# Fitting a minibinder to a helical face of mixed chemistry

A surface that mixes oily and charged side chains poses two problems at once. A binder has to cover the hydrophobic parts closely enough to displace water, while giving nearby charges either a partner or access to solvent. The target here, a nucleotide modification associated domain-containing protein, presented such a surface on its helices.

Target sequence: MMSWIGKEYRNINFEESPINEFEQAVKEVCNELADMIIRKNRDYGDSFRKVYEEYGDLSLIIRLMDKLERLKNLQNKENLVKDESKEDTIRDMAGYAILTLALKKVTG

The starting minibinder, 77 residues long: SKESAKQLKKYLMAHFPDLDKDGKKELEKIADLLSKIFAGEDAKKNLEKLKEVKKESKNPKLKKFMKHIIEMQEEDQ

In silico complex, binder last:
């Protein structure tokens, strides 16, 4: 236990500190993404894997281009206040990236 | 948008390098339809147009590709 007298910068050293609020949020988002990915994988079975086996990274690129175009449209004037829709699009993009990494891990 | 369509055509042409003249024209049509679908421009109507292009296609590789794209779009529901 560090003393309050300390110019003991151990409490200031973030590498040794408990998880801060941002780091906790990162863990929570990752857990939410994991749940989303697993549910979608159960609903769609092997379809993502089959397409990735055929086209490799092109399949991921196409999915991400679709979502990127949606983000660009939400950045435009008509959709600036729809942060929830933007968040869902970002979540989908992260999900496709994680699903691709998970597929590579299982097959590698 | 026109820039997104150009980028998509470039990626698709690189993936299907052995297409003849008719196949390249078909792939350009596929890329144009996809860019409109992604942009949300009459997406349901343009998805139906893509299904018609797939039905009439004489290129097995492009038919298979369109089949997968249509399935991906329907899974996003």

All structures and binding outcomes here were computed predictions, and experiments might show something different.

The target's V51, Y55, L58, I61, I62 and M65 formed a largely hydrophobic patch, bordered by acidic E54, D66 and E69 and basic R63 and K67. The binder met this site with its first, second and fourth helices. A script chose the changes, and each variant was built on and compared with the best design so far, called the template.

## Q7L, F38R and K64H

The binder was changed by Q7L, F38R and K64H, and predicted binding was impaired. In the template, F38 on the second helix lay against the target's I62, M65, D66 and E69. Binder K64 formed a salt bridge with target E54, while Q7 only grazed target M65.

The variant could not be placed reliably, so its contacts were unknown. Bringing a charge to a partly oily surface and giving up a salt bridge were both plausible costs.

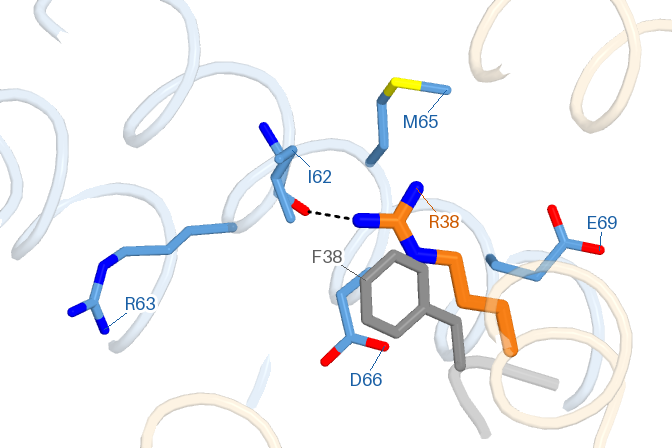
F38R beside target I62, R63, M65, D66 and E69, with the old side chain in gray, the new one in orange and target residues in blue. Only one of the repeated predictions is pictured each time, with dashes for its possible hydrogen bonds; the text follows the consensus of the predictions, so the two can differ.

## F38R, A39S and H68E

The predicted outcome for F38R, A39S and H68E, relative to the template, was a loss. The backbone of binder A39 had hydrogen-bonded to target N73, and H68 had rested on the target's V51, E54 and Y55. No dependable bound structure emerged. Serine could in principle keep a backbone bond, so suspicion fell more on losing the F38 ring or bringing glutamate near target E54.

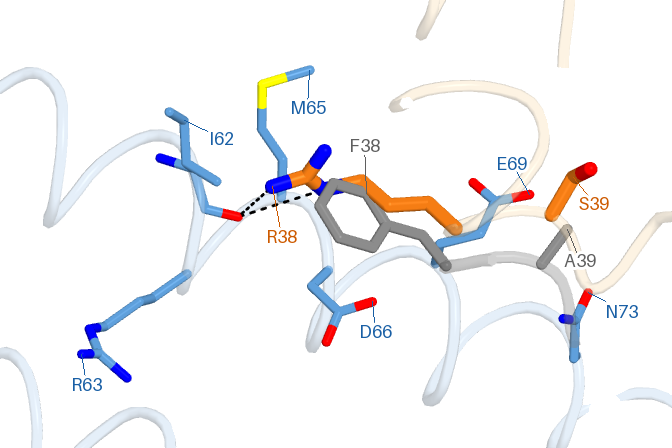
F38R and A39S with target I62, R63, M65, D66, E69 and N73.

## L8Y, K64E and Q73V

For the L8Y, K64E and Q73V variant, computed binding fell below the template's. Binder L8 had touched target M65, and Q73 had hydrogen-bonded to target D66. The new arrangement was uncertain, but valine's side chain cannot make that bond, and K64E put a negative charge where lysine had paired with target E54. Either could have hurt.

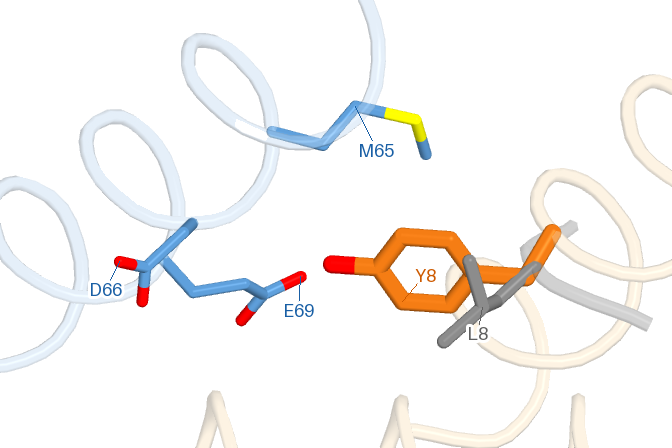
L8Y near target M65, D66 and E69.

## L8A, K64L and E75D

Introducing L8A, K64L and E75D weakened predicted binding. Binder E75 had contacted target Y44, hydrogen-bonded to S47 and formed a salt bridge with R63. Aspartate keeps the charge with less reach, alanine offers target M65 less surface, and leucine cannot pair with the charge of target E54. Without a trustworthy model of the complex, these remained possibilities.

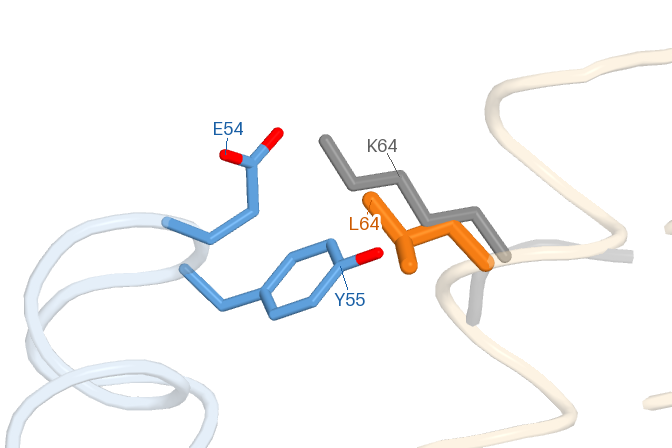
K64L beside target E54 and Y55.

## L12Q, F38Y and Q73L

Against the template, L12Q, F38Y and Q73L amounted to a predicted loss. Binder L12 had leaned on target L58, so glutamine made an oily contact position polar. Q73L did the reverse, removing a hydrogen-bonding partner for target D66, while F38Y added a hydroxyl to a closely packed ring. The binder's position was unresolved, and the effects could not be separated.

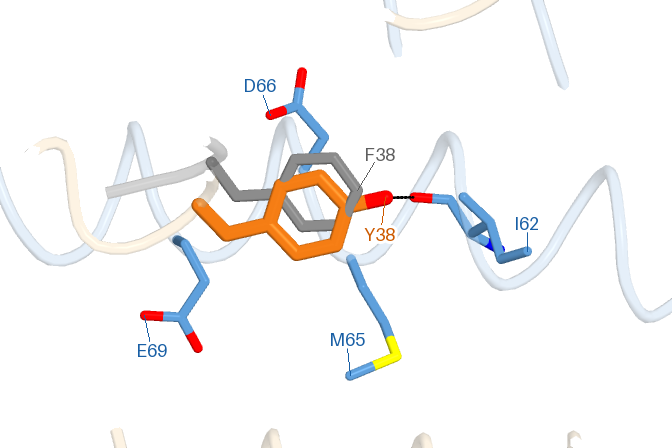
F38Y with target I62, M65, D66 and E69.

## F65R

Binding was modelled for F65R alone, and the result was a loss. Binder F65, on the fourth helix, had nestled against the target's Y55 and I62, with a backbone hydrogen bond to Y55. The arginine variant had no reliable placement. A flexible, charged side chain was probably a poor substitute for a phenyl ring on this hydrophobic surface. The starting design remained the template.

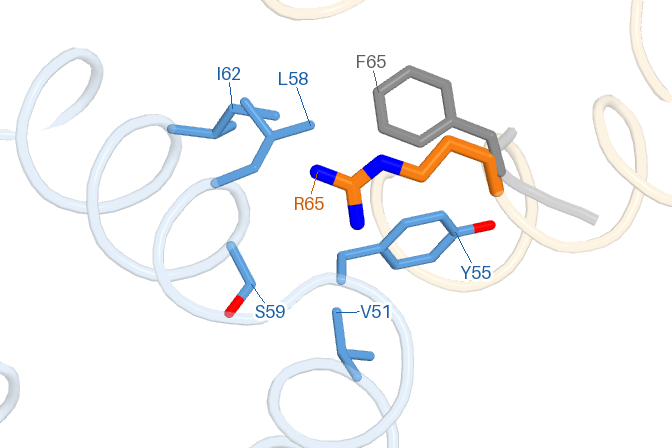
F65R among target V51, Y55, L58, S59 and I62.

## H68W

The binder was changed by H68W, and a large enhancement in predicted binding followed. Histidine had contacted the target's V51, E54 and Y55. Tryptophan kept V51 and Y55, left E54, and extended across the target's S59, I62 and R63.

Its broad double ring probably covered surface that histidine was too small to reach. Even an arginine can offer such surface, along its carbon chain and flat end group. The gain came despite the loss of the hydrogen bond from binder E75 to target S47. This variant became the template.

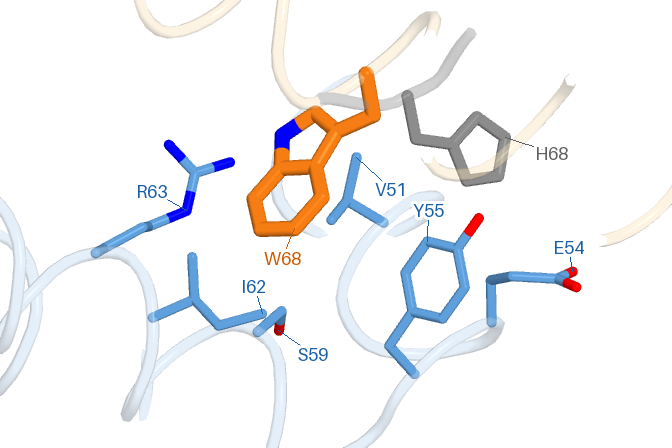
H68W among target V51, E54, Y55, S59, I62 and R63.

## S1R, F38Y and W68Q

The computed outcome for S1R, F38Y and W68Q was a large loss against the new template. Binder S1 had only brushed the target's E69 and K72, whereas F38 and W68 had both made broad contact. No convincing complex was obtained. Removing the tryptophan was a likely cause, given its effect alone, though the other changes may have contributed.

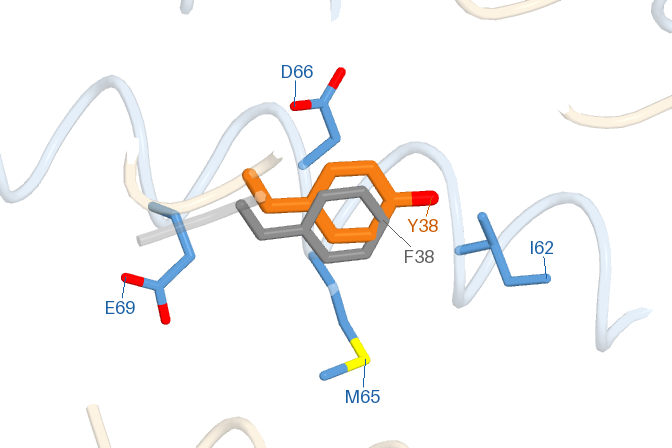
F38Y beside target I62, M65, D66 and E69.

## L8E

The L8E variant was predicted to bind less well than the template. Glutamate still lay against target M65, but a carboxylate probably suited that nonpolar neighbor less than leucine had. Other contacts along the first helix shifted too: binder Y11 picked up target L58, while S4 lost its hydrogen bond to target E69 and H15 lost its packing against target Y55.

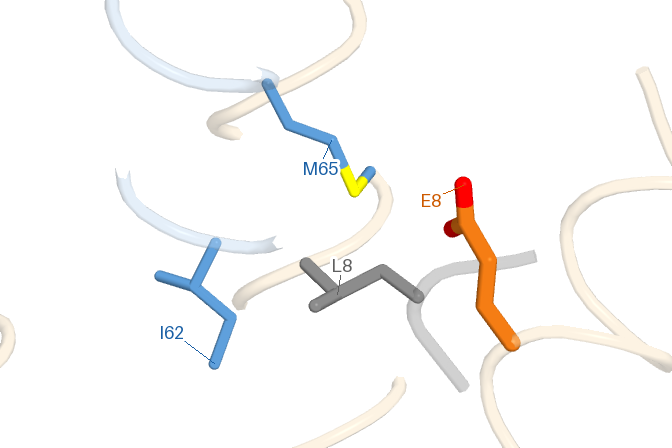
L8E near target I62 and M65.

## F38H, A39L and F65M

Combining F38H, A39L and F65M sharply impaired predicted binding. Of the target surface that F38 had covered, histidine retained only M65. Binder L39 skimmed target E69 and lacked alanine's backbone bond to target N73. The binder's new methionine kept both packing and backbone bonding with target Y55 but lost I62. Binder S4 also lost its bond to target E69.

Both phenylalanines had thus been withdrawn from target I62, which suggested that poorer coverage of the hydrophobic patch was part of the cost.

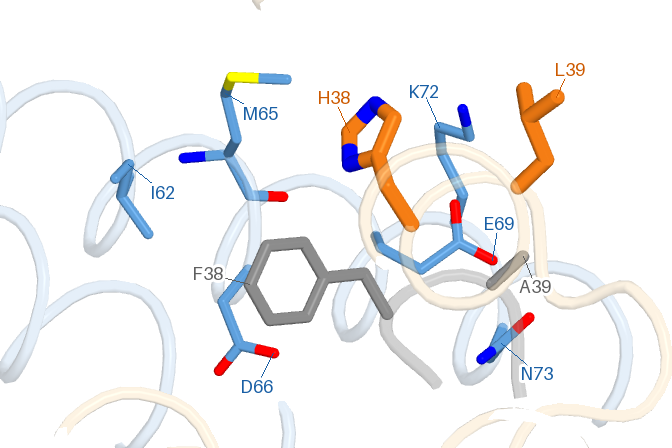
F38H and A39L with target I62, M65, D66, E69, K72 and N73.

## S4T, K9A and K61Q

With the template as the comparison, S4T, K9A and K61Q gave a predicted gain. Threonine hydrogen-bonded to target E69 just as serine had, and binder positions 9 and 61 made no persistent target contact before or after. The contacts therefore did not explain the result. Alanine's preference for helices or the reduced positive charge might have helped. All three changes joined H68W in the template.

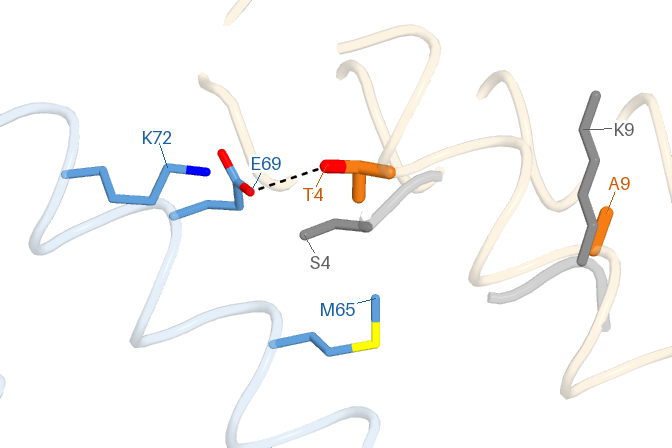
S4T and K9A with target M65, E69 and K72.

## Q7E, I69Q and D76N

For the Q7E, I69Q and D76N variant, modelled binding improved on the template. Binder D76 had formed a salt bridge with target K67, but it also sat near the negative charge of target D66. Neutral asparagine hydrogen-bonded to both, plausibly relieving repulsion while keeping a polar link.

Binder E7 made a glancing contact with target M65, position 69 stayed at the fringe of target I62, and Y11 gained packing against target L58. D76N offered the clearest rationale, but it was not tested alone. All three changes were carried forward.

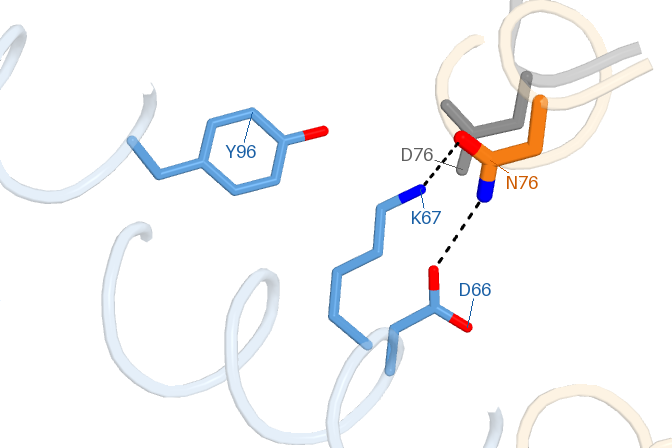
D76N beside target D66, K67 and Y96.

## M72Q

Changing the binder by M72Q had essentially no net effect on predicted binding. Methionine had lain along the target's R63 and D66, whereas glutamine hydrogen-bonded to the target's R63 and Y96. A polar group must give up water to make such bonds, so they may only have offset the lost packing. The template kept M72.

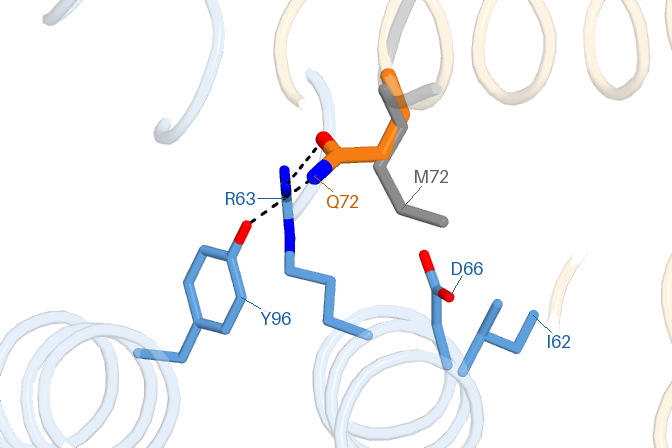
M72Q among target I62, R63, D66 and Y96.

## E7F

The expected binding outcome for E7F was a loss relative to the template. Phenylalanine settled against target M65, which glutamate had hardly reached, but binder Y11 lost its own contact with that methionine. The new ring appeared to compete with an existing one for the same surface.

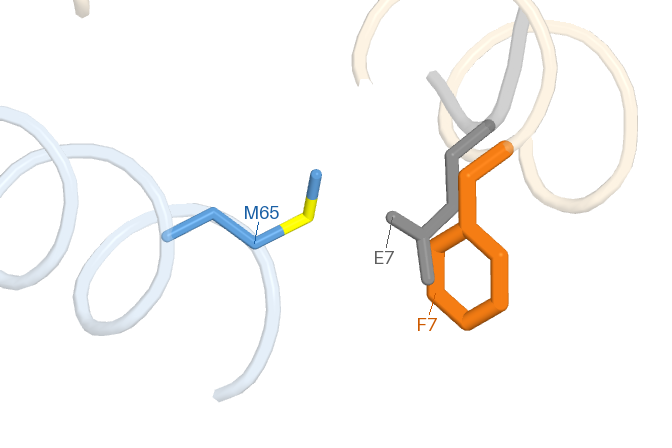
E7F beside target M65.

## F38A, F65Y and N76A

Computed binding for F38A, F65Y and N76A fell far below the template's. The alanines removed the ring that had covered the target's I62 and M65 and the amide that had bonded to its D66 and K67. F65Y added a hydroxyl near the hydrophobic patch. The variant's bound geometry was uncertain, and no single change could be blamed.

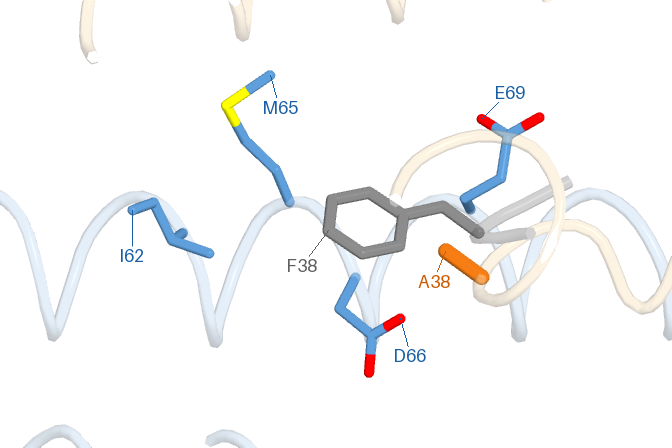
F38A with target I62, M65, D66 and E69.

## T4L, F38I and Q73E

The binder received T4L, F38I and Q73E, and predicted binding was greatly impaired. Leucine touched the target's M65 and E69 but gave up threonine's hydrogen bond. Isoleucine kept the target's D66 and E69 while losing its hydrophobic I62 and M65. Binder E73 gained a salt bridge to target R63, yet replaced a hydrogen bond to target D66 with a close approach of like charges.

Elsewhere, binder Y11 lost target L58 and M65, and W68 traded target S59 for K50. New contacts from binder L12 to target L58 and from M72 to target S47 evidently did not compensate.

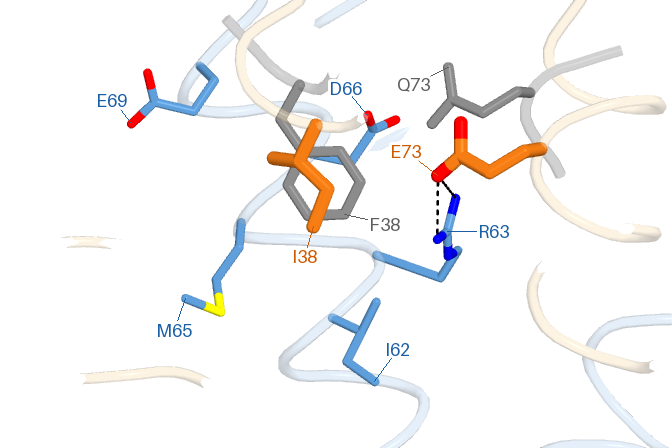
F38I and Q73E with target I62, R63, M65, D66 and E69.

## F16I, Q61L and F65M

Compared with the template, F16I, Q61L and F65M produced a large predicted loss. Binder F16, in a loop, had only grazed target Y55, and Q61 had no lasting target contact. The variant could not be positioned with confidence. Losing the F65 ring from the target's Y55 and I62 was a plausible cause, although the other changes might have disturbed the binder's own fold.

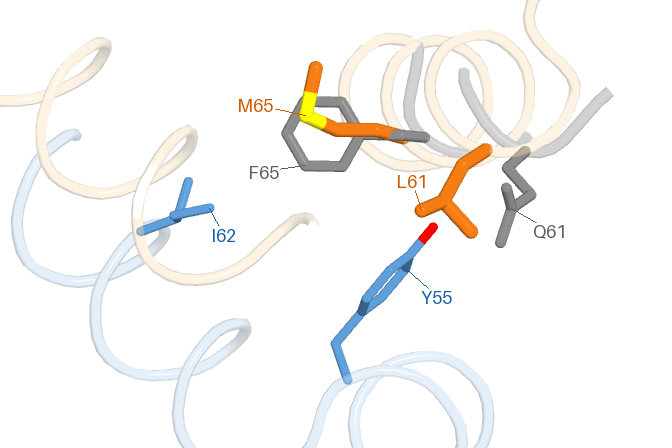
F65M and Q61L with target Y55 and I62.

## The design with S4T, Q7E, K9A, K61Q, H68W, I69Q and D76N

The best design overall carried these seven changes. It was predicted to bind far better than the start, and its interface was modelled with confidence.

Final sequence: SKETAKELAKYLMAHFPDLDKDGKKELEKIADLLSKIFAGEDAKKNLEKLKEVKKESKNPQLKKFMKWQIEMQEENQ

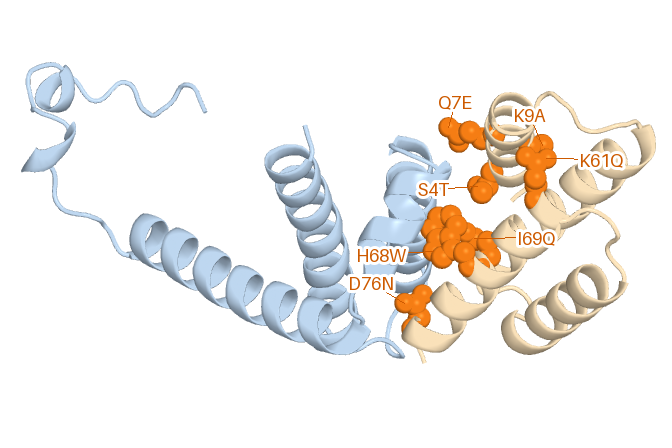
The whole final complex, with the target in pale blue, the binder in pale orange and side chains that differ from the start as orange spheres.

## What this target wants from a binder

The predictions favored aromatic coverage around the target's Y55 and I62. The strongest evidence was for tryptophan at binder position 68, supported by phenylalanines at 65 and 38. Every variant replacing either phenylalanine fared worse, although F38 was never changed alone. On the first helix, binder L8, Y11 and H15 extended the coverage across the target's L58, I61 and M65.

Around that core, the favored designs matched polar groups to their neighbors: binder T4 to target E69, K64 to target E54, and the neutral amides Q73 and N76 to target D66, with N76 also reaching K67. These preferences were less certain because they came from combined changes. Binder position 72 accepted either methionine or glutamine.

The predictions argued against glutamate at binder position 8, arginine at 65, smaller side chains in place of the central rings, and a ring at 7 that competed with Y11. More tentatively, they disfavored acidic side chains beside target D66, even when those could form a salt bridge nearby.